Engineer: The target is an oligopeptide/dipeptide ABC transporter ATP-binding protein from Pseudomonadota.

Target sequence: MQLVFQDTLAALDRRMTVSALIAEPLAIYGIGDSASRKQRVAELLHGVGLGEDHGVLYPHQLSGGQRQRVVLARALAPKPSLLVCDEPVSALDLSVQAQIVNLLMDLQQELGLGLLFISHDLRVVRHVSDRIVVMYLGRVVEQGRADAIIDQPAHPYTQALVSAMPRLPGGFDHYVALPGEPPSPTDRPCGCPFHPRCPLARDVCRQSLPELLPLGTERQVACHLVRH

Starting minibinder: MSEENKLKIELNAEKKELVMSFGGVEKRYPFENGILSISFALVINDKIILVSFNSSDLEVIKAFLKSMKEVLKKYMPDVKVEVIISKEKEKQ

Co-folded model of the target and the binder:
Amino acid sequence: MQLVFQDTLAALDRRMTVSALIAEPLAIYGIGDSASRKQRVAELLHGVGLGEDHGVLYPHQLSGGQRQRVVLARALAPKPSLLVCDEPVSALDLSVQAQIVNLLMDLQQELGLGLLFISHDLRVVRHVSDRIVVMYLGRVVEQGRADAIIDQPAHPYTQALVSAMPRLPGGFDHYVALPGEPPSPTDRPCGCPFHPRCPLARDVCRQSLPELLPLGTERQVACHLVRH
Amino acid sequence: MSEENKLKIELNAEKKELVMSFGGVEKRYPFENGILSISFALVINDKIILVSFNSSDLEVIKAFLKSMKEVLKKYMPDVKVEVIISKEKEKQ
Repeated sequence: MQLVFQDTLAALDRRMTVSALIAEPLAIYGIGDSASRKQRVAELLHGVGLGEDHGVLYPHQLSGGQRQRVVLARALAPKPSLLVCDEPVSALDLSVQAQIVNLLMDLQQELGLGLLFISHDLRVVRHVSDRIVVMYLGRVVEQGRADAIIDQPAHPYTQALVSAMPRLPGGFDHYVALPGEPPSPTDRPCGCPFHPRCPLARDVCRQSLPELLPLGTERQVACHLVRH
Repeated sequence: MSEENKLKIELNAEKKELVMSFGGVEKRYPFENGILSISFALVINDKIILVSFNSSDLEVIKAFLKSMKEVLKKYMPDVKVEVIISKEKEKQ
């Protein structure tokens, strides 16, 4: 029997102790008895790098990273085969983000669980993924090794996504979003699907769909302006 | 091969490989030492979906793919997700 938990890293109920929060799924699903649940909670606290003394605390007594570890422990309590994380690190500073992502990857390997992260931050991709597939309006515009694409994006759409990432420590984020909204997939433009929003668009981009062509080893890009 | 917003995933248990097709572009993930390892990111309309999974257990792999299909339908409803699991090694 497989358990699947989808856990968005939402706020913890401030009226509950850490131990009660971690045990809550066990009570809801009727897993174990009082003694086995208490033992499970102790194991989970250790597994996420917390101690038994954290179990008596409330969420407001924890750091942001400690709260995320509690959320993970709660999600892991019923021994899921799949963990779905909706924006799991977006509220954390960069050093804590790396710690939580590393913890997730360690737990994935140790427990043999699947991870699905939903995010808008490409920095997470470097930690988790070997490869990226970038799609726009139902077409692959660029794909290849994660490090290559993040460091040197070739397609103008990918370049815009990477340029929106914050780069300076301590600076206020002032992302410049791509102009306009993506069109409906049923309202796809002629030629390159990105051309109406592309700052480099030329007549060929409006007239002809670029083929997905190799760029070096294990990389492909669908852009008329990319030299091969 | 204008496969609009389609993600096709095919697990071939006899060949010990998983094949993913993203809008007509295929990626093959052969099992290495009996272990299927998947690590990739999909960037679709400014959303990023990160997948990380490894297992040598065929039933766990099948269950993961079924669950992934359901999650992707929830979070990416404009992407058609098709999961095909080829026949197991047992002959019927």

How does it sit?

Analyst: Every structure and outcome here is a prediction, with no binding measurements behind it. Binder residues 41–43 pair backbone to backbone with the target's Arg131–Met135 strand, and residues 48–52 with its Leu115–Ser119 strand. A binder helix covers the target's Leu82, Leu116 and Ile118.

Engineer: Does the Glu4→Ile/Ala63→Gly/Phe64→Trp variant retain less affinity than the start?

Analyst: No, it is predicted to retain about the same. Trp64 adds a hydrogen bond to the target's Ser81 backbone, while Ile4 gives up a salt bridge to target Arg188. Gly63 makes no lasting contact.

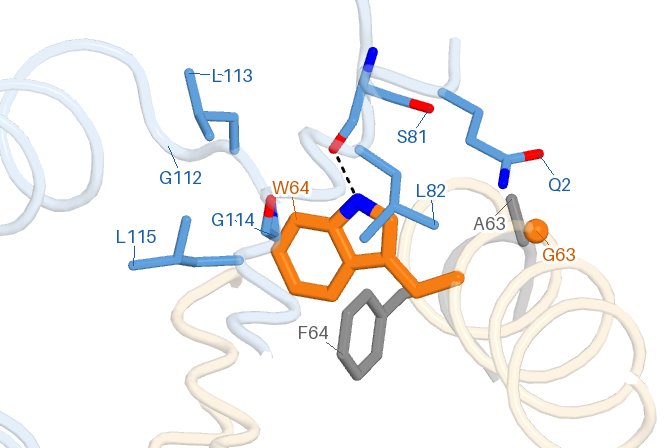
Phe64→Trp and Ala63→Gly with target Ser81, Leu82 and Gly114, showing old side chains in gray, new in orange and target residues in blue. Each close-up shows one of several predicted models, with close polar atoms joined by dashes; the discussion ignores those that don't recur across predictions.

Engineer: Evaluate the effect of Val25→Ile/Ser67→Arg/Tyr75→Phe.

Analyst: No discernible effect on computed affinity. The larger Ile25 reaches the target's Val140 and Gln143, and Arg67 leans on its Leu82, but Phe75 loses contact with its Asp86.

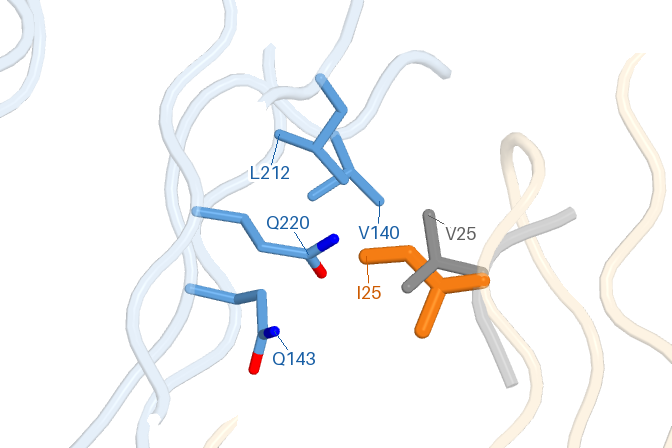
Val25→Ile with target Val140, Gln143 and Leu212.

Engineer: What's the verdict on Ser2→Gln/Lys47→Tyr/Ile48→Arg?

Analyst: Very unfavourable, with far weaker predicted binding. The binder cannot be placed reliably, so its new contacts are unknown. Ile48 lay against the target's Leu122, and a long, charged arginine may fit poorly there, though the mutation isn't isolated.

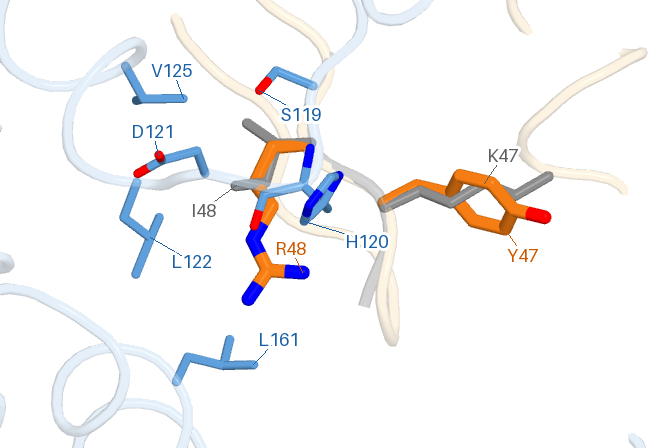
Ile48→Arg and Lys47→Tyr with target Ser119, His120 and Leu122.

Engineer: Up, down or flat after Lys47→Thr/Ile48→Val/Ser67→Thr?

Analyst: Predicted binding is up, and this becomes the working design. Val48 keeps the backbone bond to the target's Ser119 and nestles against its Leu122 and Val125, while Thr47 meets its His120. Thr67 makes only light contacts. Compact, branched side chains may suit this strand, but the credit is shared.

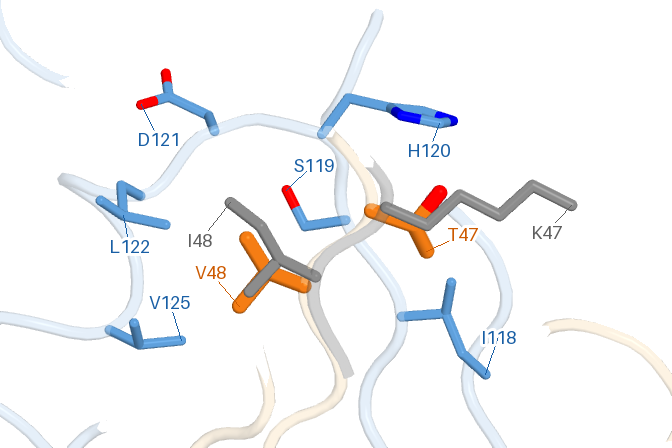
Ile48→Val and Lys47→Thr with target His120, Leu122 and Val125.

Engineer: Would Val48→Trp/Leu50→Ser/Val71→Ile bind better or worse than the working design?

Analyst: Worse, by prediction. Trp48 and Ile71 touch more of the target, but Ser50 trades leucine's side-chain contact with target Phe117 and Val125 for a hydrogen bond to Ser129. Uncovering that hydrophobic patch, or crowding it with tryptophan, could explain the drop.

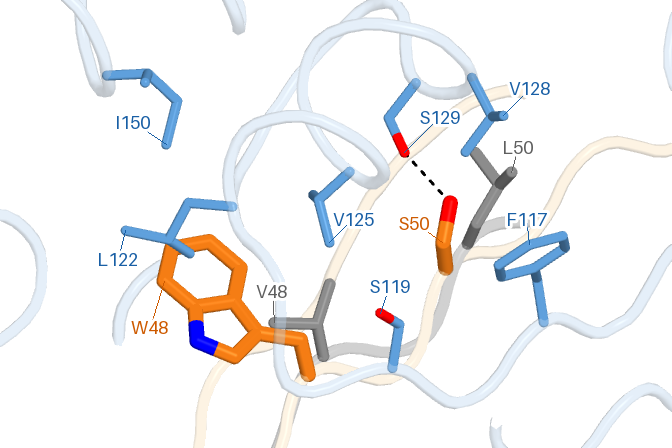
Val48→Trp and Leu50→Ser with target Phe117, Val125 and Ser129.

Engineer: Does Ser39→Arg/Asn45→Asp retain less affinity?

Analyst: No, modelled affinity is about the same. Arg39 hydrogen-bonds to the target's Gln108 and Asp130, and Asp45 to the backbone of its Met135 and Leu137. Extra bonds need not help, perhaps because they replace bonds to water.

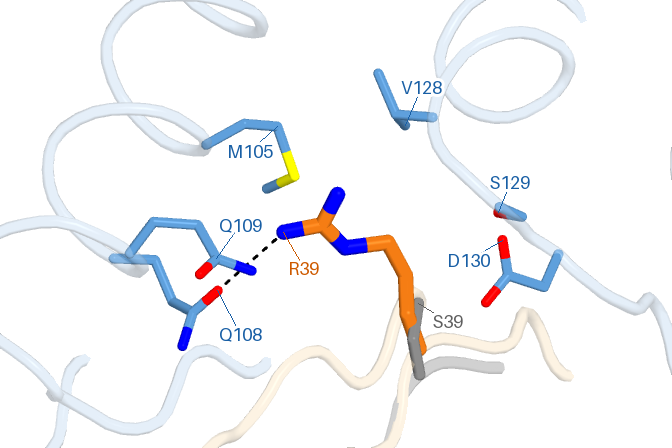
Ser39→Arg with target Gln108, Val128 and Asp130.

Engineer: Evaluate Asn5→Lys/Met68→Tyr.

Analyst: No discernible effect is predicted. Lys5 only grazes the target's Arg188, and Tyr68 rests on its Leu116 as methionine did.

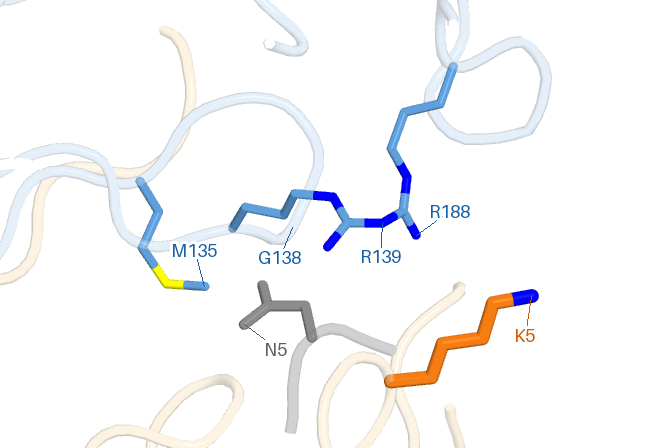
Asn5→Lys with target Gly138 and Arg188.

Engineer: What's the verdict on Asn5→Tyr/Ala41→Val/Asp78→Met?

Analyst: Neutral, with computed binding essentially unchanged. Val41 keeps its strand pairing and adds the target's Ile132, and Tyr5 reaches its Leu137. Met78 loses contact with target Pro185.

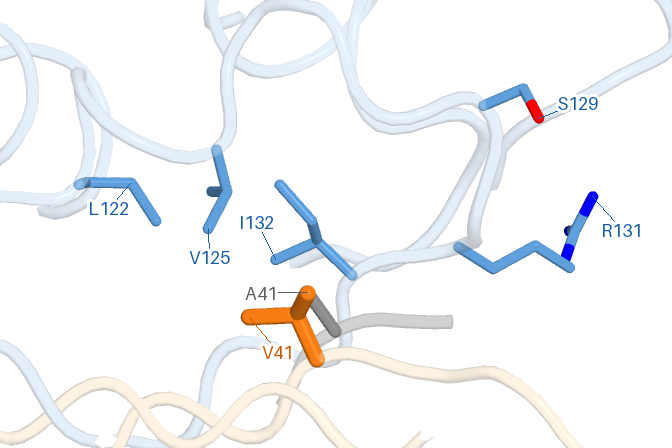
Ala41→Val with target Val125, Arg131 and Ile132.

Engineer: Up, down or flat after Ser39→Arg/Phe40→Asp/Leu50→Gln?

Analyst: Up in the prediction, so all three join the working design. Gln50 is long enough to keep covering the target's Phe117 and Val125, unlike serine, and also hydrogen-bonds to its Val128 backbone. Arg39 forms a salt bridge with target Asp130. Asp40 bonds to the target's Arg131 backbone, despite sitting near the like-charged Asp130. Arg39 brought no gain alongside Asp45, so its neighbours may matter.

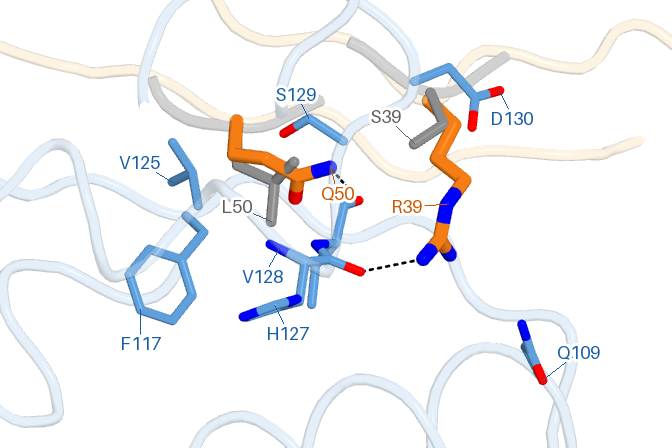
Leu50→Gln and Ser39→Arg with target Phe117, Val128 and Asp130.

Engineer: Would Asp46→Gly/Phe53→Ser bind better or worse?

Analyst: Neither; it is expected to bind about the same. The bond from position 46 to the target's Tyr157 uses the binder's backbone, so glycine keeps it. Ser53 gives up contact with target Gly114 at no apparent cost.

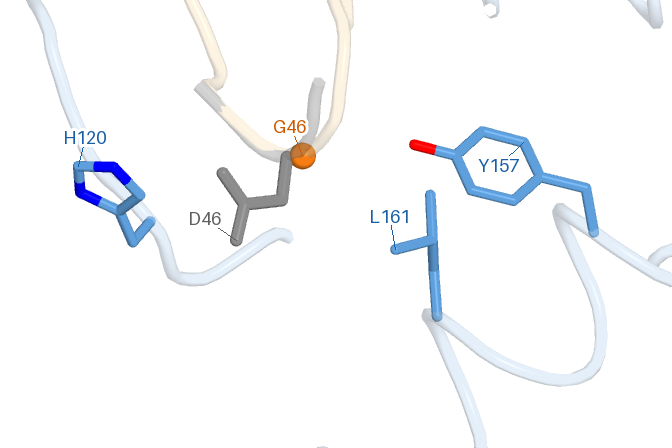
Asp46→Gly with target His120, Tyr157 and Leu161.

Engineer: Does Asp46→Gly/Phe53→Ser/Ile85→Leu retain less affinity?

Analyst: No, predicted affinity again stays level. Gly46 and Ser53 behave as before, and neither residue at binder position 85 holds a contact with the target. The working design stays as it is.

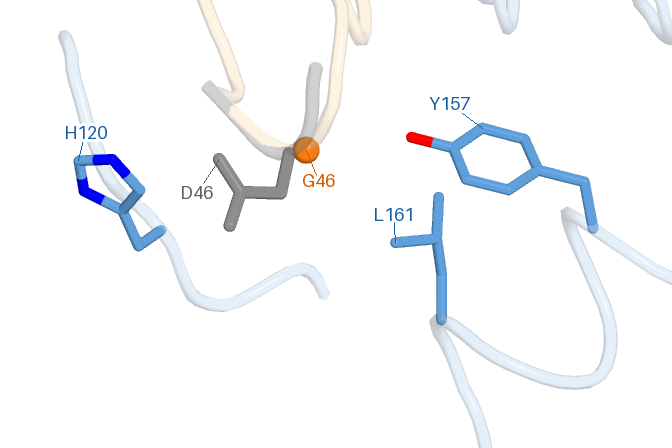
Asp46→Gly with target His120 and Tyr157.

Engineer: Evaluate Lys27→Leu/Asn45→Asp/Phe53→Ser.

Analyst: Predicted affinity increases, and all three carry forward. Leu27 removes a positive charge near the target's Arg131 and lies against its Val133. Asp45 turns light contacts into hydrogen bonds with target Met135, Leu137 and Tyr157, while Ser53 makes little contact. Both appeared in neutral variants, so relieving the repulsion is a plausible but unproven cause.

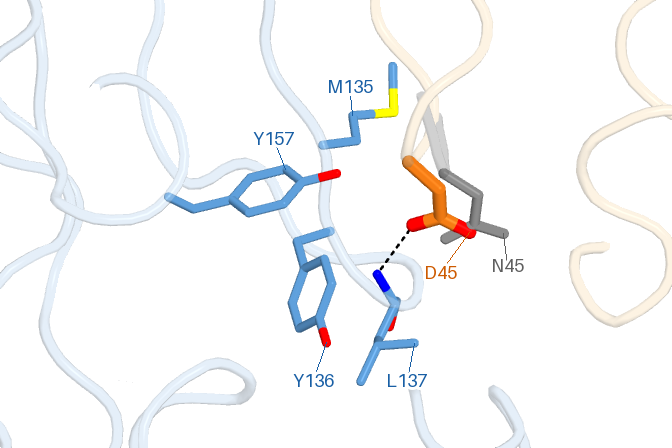
Asn45→Asp with target Met135, Leu137 and Tyr157.

Engineer: What's the verdict on Ser52→Gln/Glu70→Ala?

Analyst: Neutral; modelled binding is about the same. Gln52 extends to the target's Met105 and keeps the backbone pairing with its Leu115. Binder position 70 stays out of contact.

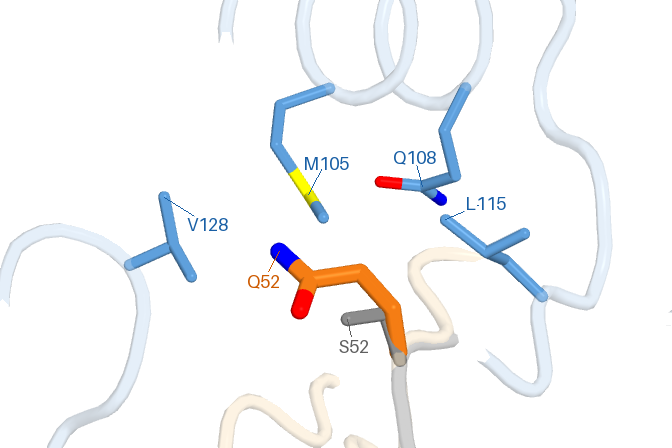
Ser52→Gln with target Met105, Gln108 and Leu115.

Engineer: Up, down or flat after Asp40→Tyr/Asp45→Phe/Phe64→Ile?

Analyst: Sharply down, by prediction. Tyr40 loses the bond to the target's Arg131, and Phe45 those to its Met135 and Leu137. Ile64 merely brushes target Leu82 and Gly114, which the phenylalanine ring covered along with Leu115 and Leu116. Any of these losses could contribute.

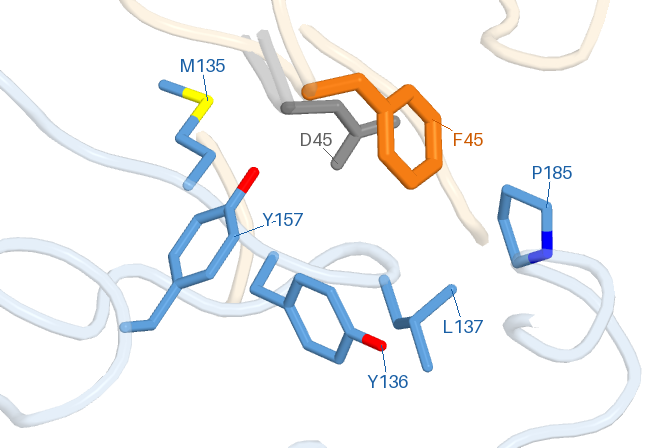
Asp45→Phe with target Met135, Leu137 and Tyr157.

Engineer: Would Glu4→Asp/Phe22→Lys/Asp40→Ala bind better or worse?

Analyst: Neither, as modelled. Asp4 forms a salt bridge with the target's Arg139, and Lys22 still lies along its Met135 and Val140 while bonding to the Gly138 backbone. Ala40 loses the bond to target Arg131 but also the repulsion from Asp130, suggesting Asp40 is dispensable.

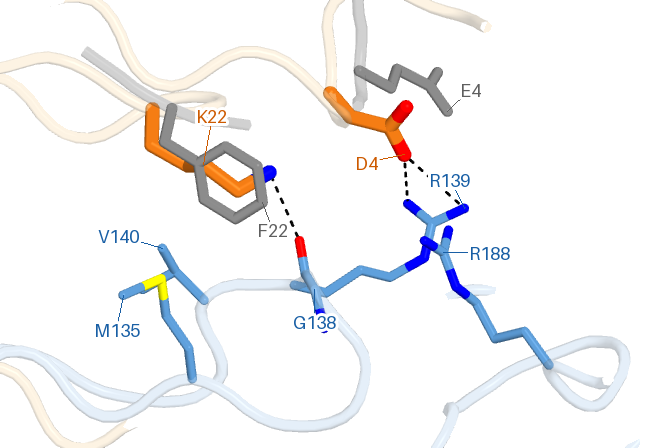
Phe22→Lys and Glu4→Asp with target Met135, Arg139 and Val140.

Engineer: Does Val43→Thr/Asp46→Thr/Asp57→Phe retain less affinity?

Analyst: Yes, far less is predicted. The mutated residues' own contacts hardly explain it: Thr43 keeps its pairing, and the other two positions had little contact to lose. However, the binder's Asp45 loses its bonds to target Met135 and Leu137, so the loop may shift. Thr43 also puts a hydroxyl against the target's hydrophobic Val134.

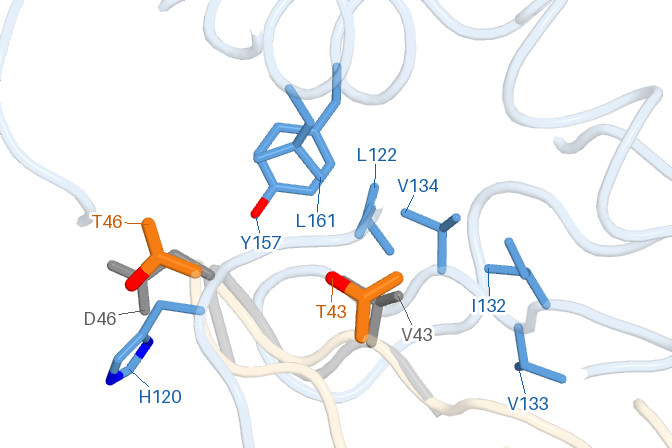
Val43→Thr and Asp46→Thr with target His120, Val134 and Tyr157.

Engineer: Evaluate Gly23→Gln/Met68→Leu.

Analyst: Computed affinity increases, and both are kept. Where glycine had no lasting contact, Gln23 hydrogen-bonds to the backbone of the target's Gly138 and Val140 and lies along its Arg139. Leu68 covers target Leu116 as methionine did. The contacts point to Gln23, though it isn't tested alone.

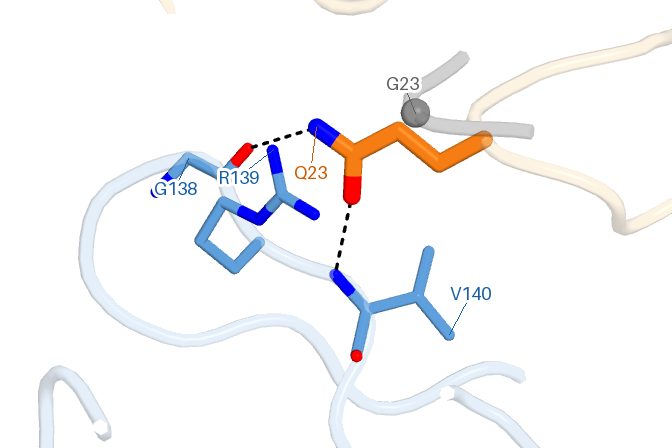
Gly23→Gln with target Gly138, Arg139 and Val140.

Engineer: Which design is best overall?

Analyst: That last variant, with a confidently modelled interface and far better predicted binding than the start. It carries Gly23→Gln/Lys27→Leu/Ser39→Arg/Phe40→Asp/Asn45→Asp/Lys47→Thr/Ile48→Val/Leu50→Gln/Phe53→Ser/Ser67→Thr/Met68→Leu.

Final sequence: MSEENKLKIELNAEKKELVMSFQGVELRYPFENGILSIRDALVIDDTVIQVSSNSSDLEVIKAFLKTLKEVLKKYMPDVKVEVIISKEKEKQ

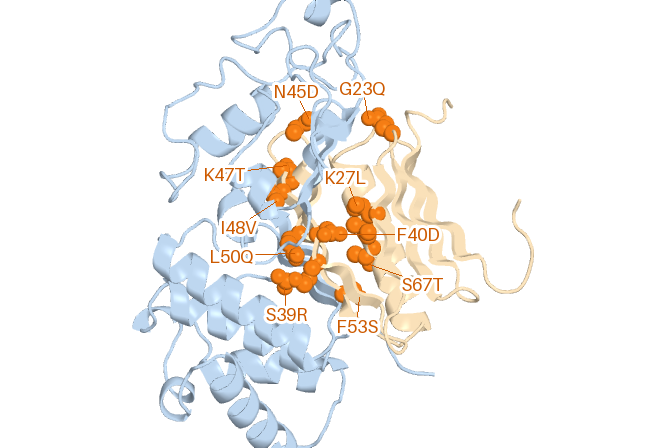
The final complex, with the target pale blue, the binder pale orange and side chains that differ from the start as orange spheres.

Engineer: What does this target want from a binder?

Analyst: The predictions favor backbone pairing with both target strands, through binder positions 39–45 and 48–52. They favor a compact hydrophobic residue at 48, against the target's Leu122 and Val125, and a side chain at 50 long enough to cover its Phe117, ideally with a polar tip. On the binder's helix, they favor an aromatic ring at 64 and hydrophobic support at 68, 71 and 75, over the target's Leu82, Leu116 and Ile118.

Around the edges, the favored designs have Gln23 and Asp45 bonding to the target's backbone, Arg39 pairing with its Asp130, and no positive charge at binder position 27.

The changes to avoid, each seen only in combination, are arginine or tryptophan at 48, serine at 50, phenylalanine at 45, isoleucine at 64, and threonine at 43 and 46. Extra contacts alone often leave predicted binding unchanged.